Client: How can an antibody grip a surface that mixes charged side chains, exposed backbone and hydrophobic patches? The target is an mRNA interferase from unclassified Lachnospiraceae.

Target sequence: MIETGGIYHISQNELPTGHEIWSNRPGIVISSNESLQTEGTVKIVYVSSKDRNRPNSVRISDKSFFHKNRGKKYREHIALCSQIHTVDKCRLESFYGKVSGKELKEIESAVKQTLF

Starting Fv, heavy chain (HC) and light chain (LC): VH: QVQLQQPGAELVRPGASVKLSCKASGYDPRGLVSNWFKQRPDQGLEWIGRINTHFDDTHYNQKFKDKAILTVDRSSSTAYMQLSSLTSEDSAVYYCTRRIYYFEDDKIEDYWGQGTSVTVSS VL: DVVMTQTPLSLPVSLGDQASISCRSSQTLLYGNGNKNLHWYLQKPGQSPKLLIYKVSNLASGVPDRFSGSGSGTDFTLKISRVEAEDLGVYFCSQYLYYSITFGGGTKLEIK

Predicted structure:
Amino acid sequence: MIETGGIYHISQNELPTGHEIWSNRPGIVISSNESLQTEGTVKIVYVSSKDRNRPNSVRISDKSFFHKNRGKKYREHIALCSQIHTVDKCRLESFYGKVSGKELKEIESAVKQTLF
Amino acid sequence: QVQLQQPGAELVRPGASVKLSCKASGYDPRGLVSNWFKQRPDQGLEWIGRINTHFDDTHYNQKFKDKAILTVDRSSSTAYMQLSSLTSEDSAVYYCTRRIYYFEDDKIEDYWGQGTSVTVSS
Amino acid sequence: DVVMTQTPLSLPVSLGDQASISCRSSQTLLYGNGNKNLHWYLQKPGQSPKLLIYKVSNLASGVPDRFSGSGSGTDFTLKISRVEAEDLGVYFCSQYLYYSITFGGGTKLEIK
Repeated sequence: MIETGGIYHISQNELPTGHEIWSNRPGIVISSNESLQTEGTVKIVYVSSKDRNRPNSVRISDKSFFHKNRGKKYREHIALCSQIHTVDKCRLESFYGKVSGKELKEIESAVKQTLF
Repeated sequence: QVQLQQPGAELVRPGASVKLSCKASGYDPRGLVSNWFKQRPDQGLEWIGRINTHFDDTHYNQKFKDKAILTVDRSSSTAYMQLSSLTSEDSAVYYCTRRIYYFEDDKIEDYWGQGTSVTVSS
Repeated sequence: DVVMTQTPLSLPVSLGDQASISCRSSQTLLYGNGNKNLHWYLQKPGQSPKLLIYKVSNLASGVPDRFSGSGSGTDFTLKISRVEAEDLGVYFCSQYLYYSITFGGGTKLEIK
């Protein structure tokens, strides 16, 4: 199910250049559920294990991810709310999980701070 | 384990249309996108297009945009590809696929149907 | 589109030989974030293609360790350390972008 706060694999759209955060990694849907039904694109923020010192970063619990073969500890999951990306719906390739209500509110706050 | 079921063969006349089915069983809800490929004898594999099965959102290889239409019936877990205005160049095996990414180890799994052999003959 | 070029087109071997298949891409498939967009498939006679190696060097589930993949930038290699009869078929390299998936022309591995 694709919905706000859902975490998905965001497939590669082009060969990356420059300083933009690279795709082919998890992304969190921040579009409203209403806009998901009416728009051809989705607003997302990417998740990383490496970029925890970026401004407006939100930590995401490992419990927010589905694991078929859980048996290891995972590194931190950091939502990179400093860059908002618009992606085609066809780029949401695999479902990874869903952020908690608390995590979603933190992301919303961090995204607001990025915009103004 | 995801399995993709395709009919084995279709015999069609030039100028007609055919609708090829791809039914998913053993469903893994994490795989959202179905891709379709064409393979002719002694030819490589050509990508036709993809459909996000939750949104019906599609993207086509430009070569096939006037040839193929991808749809999905979510209630039966079946993706479809309609091929129109068939010619001998459309005689091929057509595969549907689904890819699943696993975030925890960057693992990829691909599932391929067995393919439908389309023969266009008068 | 990213053009994928495989050599050789046909590779006759004896059982137990080492085999090596090359793939070249028209654009780099190694990205700055560490993403590796080069995959290998095997299509055995009468079967659909099956993923063999993903992201240059990772073996797909159930693939024996006599298979290996390597490469950098635009040049990639699949190796089989000791060819077995079950390895017969056509090998394809592939790259995967959401708007364009392309394959090499294939390499037919056949036993002499």

Consultant: By matching each chemistry locally, since burying an unpartnered polar group is costly. All structures and outcomes here are computed, not measured. Each candidate is compared with the template, the best design so far. Numbering runs sequentially along each chain, and residues without HC or LC are the target's.

Client: Is a candidate with HC Thr58 to Asn, HC Arg99 to Gly, HC Tyr102 to Ser and LC Tyr96 to Asn worth pursuing?

Consultant: No, predicted binding is far worse. LC Tyr96 originally hydrogen-bonds to Glu93, while the others only graze the target. No reliable pose emerges, so the cause stays uncertain.

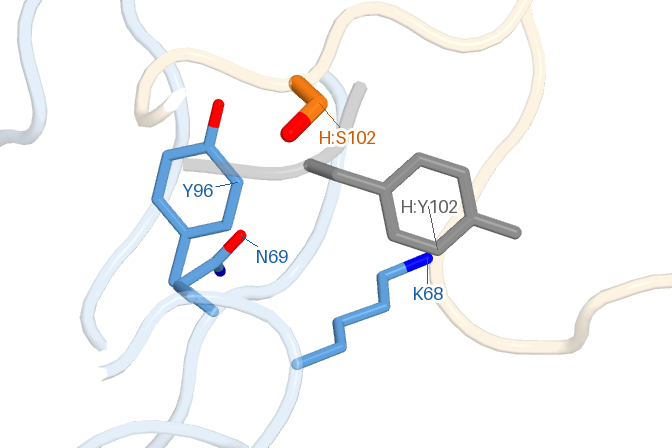
HC Tyr102 to Ser near Lys68 and target Tyr96, with old side chains gray, new ones orange and target residues blue. Each close-up shows one of several predicted models, with close polar atoms joined by dashes; some don't hold up in repeat predictions, and the text doesn't count them.

Client: What is the net effect of HC Arg30 to Asn, HC Asp57 to Ile, LC Gly32 to Ser and LC Asn35 to Glu?

Consultant: A predicted loss. HC Asn30 removes a positive charge beside Lys68, and the LC replacements add hydrogen bonds. But bonds to the backbone of Cys90, Lys89 and Ser23 disappear, perhaps outweighing that.

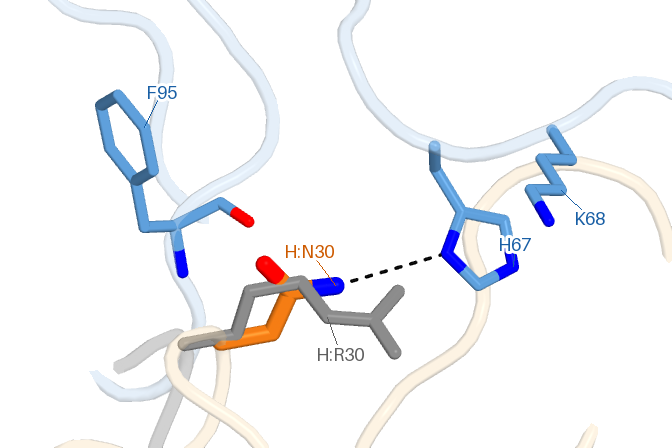
HC Arg30 to Asn beside Lys68 and Phe95.

Client: Assess whether HC Phe55 to Lys, HC Ile100 to Gln, LC Asn33 to Tyr and LC Tyr98 to Leu damage binding.

Consultant: They do, severely, in the model. HC Lys55 abandons the ring's packing on Ile2, Leu36 and Lys89. LC Leu98 has no hydroxyl for Asp88, and LC Tyr33 loses the Ser23 bond.

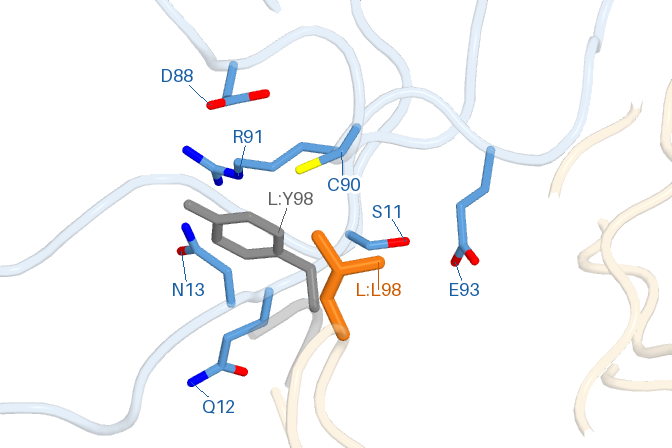
LC Tyr98 to Leu near Asp88, Cys90 and Arg91.

Client: Do HC Tyr102 to Val, LC Gly32 to Leu and LC Tyr96 to His hurt?

Consultant: Yes, predicted binding weakens. LC Leu32 finds Thr17, but LC His96 loses Glu93, possibly because histidine is too short.

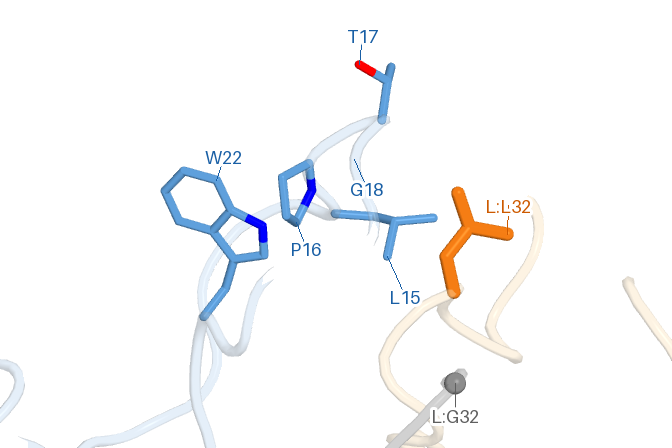
LC Gly32 to Leu near Pro16 and Thr17.

Client: Are HC Ile100 to Leu, HC Tyr101 to Val, LC Asn33 to Trp and LC Tyr98 to Asp worth pursuing?

Consultant: No, the predicted loss is large. HC Val101 keeps His9 but gives up packing on Glu93, Ser94 and target Tyr96. LC Asp98 loses nearly all the tyrosine's contacts, perhaps repelled by Asp88. LC Trp33 gains Pro16 and Trp22, apparently too little compensation.

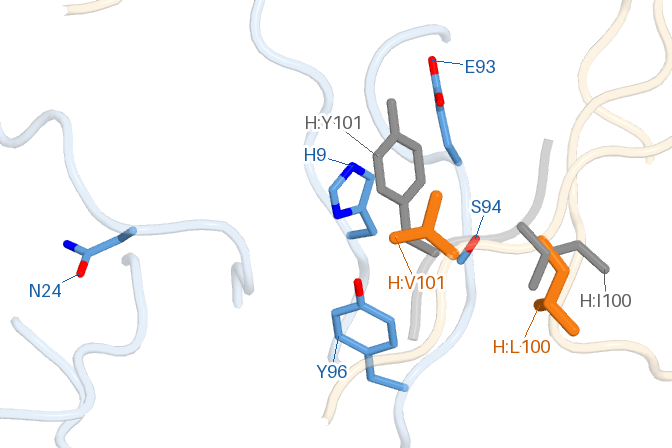
HC Tyr101 to Val and HC Ile100 to Leu near His9 and Ser94.

Client: What is the net effect of HC Pro29 to Glu, HC Gly31 to Lys, LC Asn35 to Trp and LC Tyr98 to Lys?

Consultant: A loss in modelled binding. LC Lys98 makes only a backbone bond to Asn13, with no salt bridge to Asp88. CDR-H1 loses its backbone bonds to Glu93 and Phe95, perhaps because replacing proline and glycine reshapes the loop.

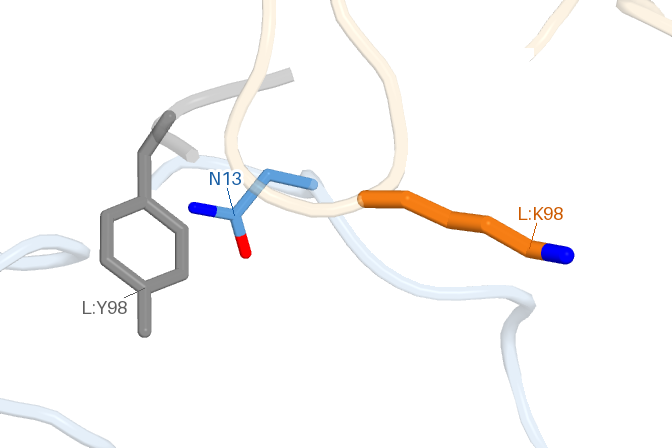
LC Tyr98 to Lys near Asn13, with the old binder laid onto the new pose.

Client: Assess whether HC Asn52 to His, HC Phe103 to Tyr, LC Tyr31 to Leu and LC Gly32 to Ser damage binding.

Consultant: They don't; predicted binding improves, and this becomes the template. HC Tyr103 retains aromatic packing on Phe65 and target Tyr96 while adding hydrogen bonds to His77 and Arg75. HC His52 swaps a bond to Lys89's backbone for one to Leu92's and reaches Ile2. LC Leu31 trades Leu15 for Ile21. No replacement can take sole credit.

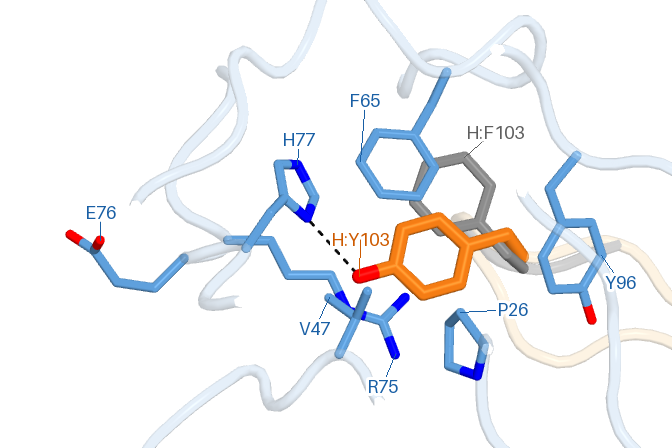
HC Phe103 to Tyr among Phe65, Arg75 and His77.

Client: Do HC Tyr101 to Glu, LC Leu29 to Phe and LC Tyr96 to Ile hurt?

Consultant: Yes, the prediction worsens and the pose shifts. HC Glu101 hydrogen-bonds to His9 but sacrifices the ring's broader packing. LC Ile96 loses Glu93, and contacts with Arg75 also go.

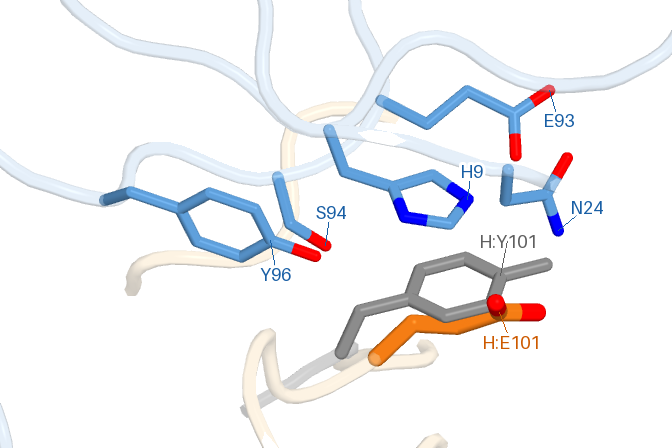
HC Tyr101 to Glu near His9 and Ser94.

Client: Are HC Arg30 to Gln, HC His52 to Phe, HC Tyr103 to Asp and LC Tyr98 to His worth pursuing?

Consultant: No, predicted binding falls sharply, leaving no trustworthy pose. Plausibly, aspartate suits the aromatic surroundings of Phe65 poorly, and phenylalanine cannot supply histidine's bond to Leu92.

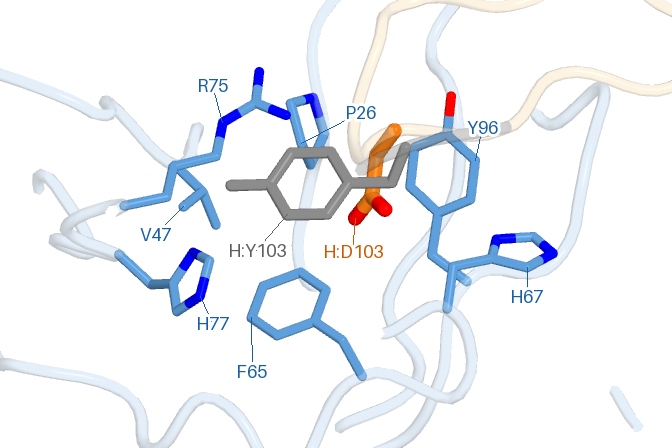
HC Tyr103 to Asp near Phe65 and His77, with the variant laid onto the template's pose.

Client: What is the net effect of HC Leu32 to Phe, LC Asn35 to Leu and LC Tyr98 to Phe?

Consultant: A computed loss. HC Leu32 nestles against Tyr8, Glu93 and Ser94, whereas phenylalanine, possibly too bulky, makes no lasting contact. LC Phe98 lacks the hydroxyl for Asp88 and moves to Leu15.

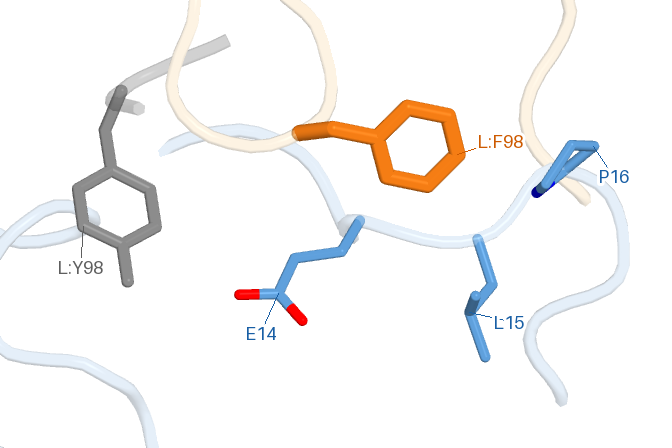
LC Tyr98 to Phe near Leu15, with the old binder laid onto the new pose.

Client: Assess whether HC Tyr101 to Lys, LC Leu30 to Phe and LC Tyr99 to Gln damage binding.

Consultant: They do; predicted binding suffers. HC Lys101 holds His9 and the backbone bond to Ser94 but, like valine and glutamate, packs less widely than tyrosine. LC Gln99 loses the bond to Asn13's backbone.

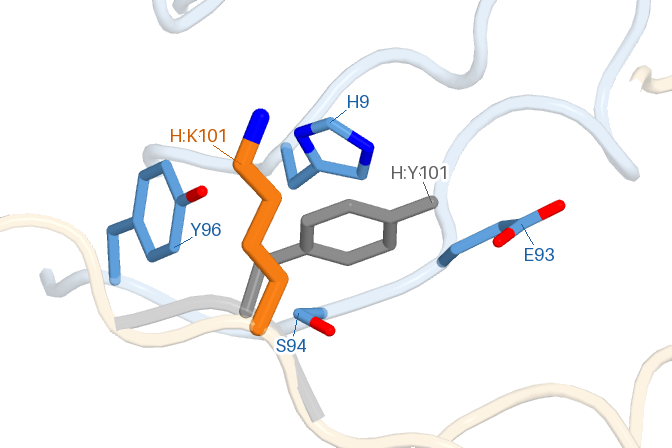
HC Tyr101 to Lys near His9 and Glu93.

Client: Do HC Arg30 to Gln, LC Leu97 to Ile and LC Tyr98 to Asn hurt?

Consultant: No, they are predicted to help, and all join the template. HC Gln30 keeps the backbone bond to Phe95 and adds packing on Phe66, while LC Ile97 touches less than leucine. LC Asn98 surrenders the tyrosine's contacts, but neighboring LC Tyr99 takes over Asp88 and Cys90. That handover at Asp88, not seen with earlier replacements here, may explain why this one is tolerated.

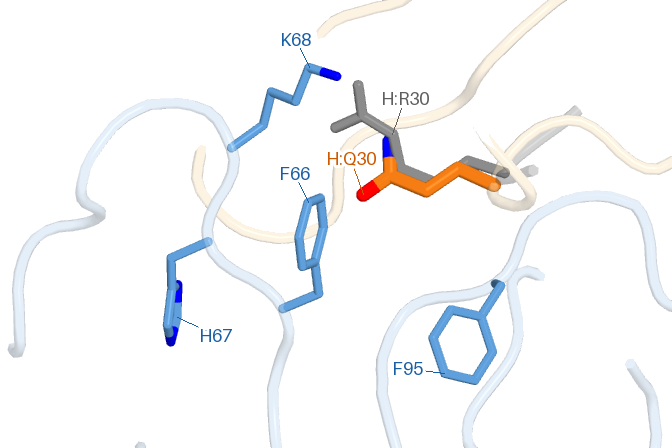
HC Arg30 to Gln near Phe66 and Phe95.

Client: Are HC Asp28 to Asn, HC Phe55 to Leu and LC Tyr96 to Gly worth pursuing?

Consultant: No, modelled binding is worse. HC Leu55 preserves packing on Ile2 and Lys89, though other contacts with Ile2 fade. LC Gly96 leaves Glu93 without its tyrosine partner, a likely contributor.

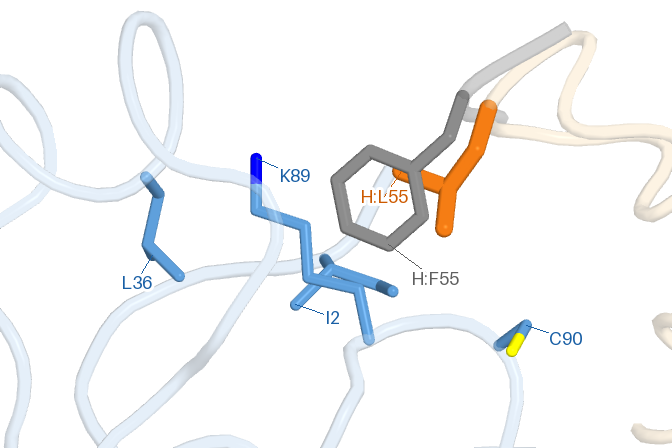
HC Phe55 to Leu near Ile2 and Lys89.

Client: What is the net effect of HC Asp28 to Thr, HC Asp57 to Ile, HC Lys107 to Glu and LC Ser100 to Ala?

Consultant: A predicted gain, so all are kept. HC Glu107 forms a salt bridge with Lys68, which lysine could not, and HC Glu109 joins it. HC Ile57 appeared in an earlier loss, but here the aspartate has no hydrogen bond to forfeit, and isoleucine maintains packing on Cys90. The other two make no steady contact.

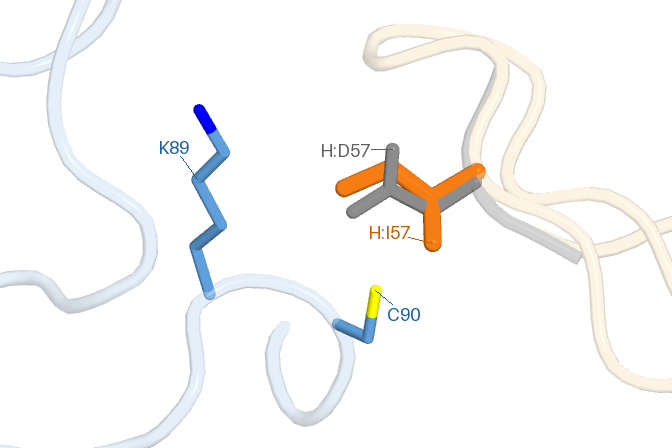
HC Asp57 to Ile near Lys89 and Cys90.

Client: Which design is best overall?

Consultant: That last candidate, with a confidently modelled interface and far better predicted binding than the start: VH: QVQLQQPGAELVRPGASVKLSCKASGYTPQGLVSNWFKQRPDQGLEWIGRIHTHFDITHYNQKFKDKAILTVDRSSSTAYMQLSSLTSEDSAVYYCTRRIYYYEDDEIEDYWGQGTSVTVSS VL: DVVMTQTPLSLPVSLGDQASISCRSSQTLLLSNGNKNLHWYLQKPGQSPKLLIYKVSNLASGVPDRFSGSGSGTDFTLKISRVEAEDLGVYFCSQYINYAITFGGGTKLEIK

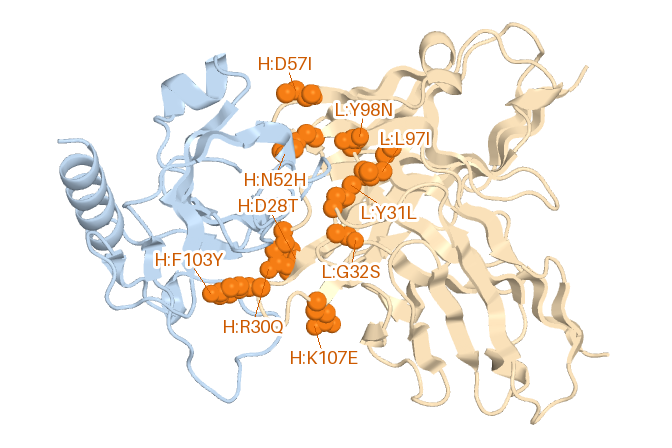
The final complex, target pale blue and binder pale orange, with side chains that differ from the start as orange spheres.

Client: What does this target want from a binder?

Consultant: Replacements came in groups, so individual preferences are inferences. The predictions favor surrounding Glu93 with a salt bridge from HC Arg50, a hydrogen bond from LC Tyr96 and packing from HC Leu32 and HC Tyr101. They favor HC Tyr103 against Phe65 and His77, HC His52 bonding to Leu92's backbone, a hydrophobic HC residue 55 against Ile2, a CDR-L3 tyrosine for Asp88, and acidic CDR-H3 residues facing Lys68.

Avoid disturbing CDR-H1's backbone bonds to Glu93 and Phe95, or giving up an interface tyrosine's contacts without a substitute. Every candidate replacing LC Tyr96 or HC Tyr101 has weaker predicted binding.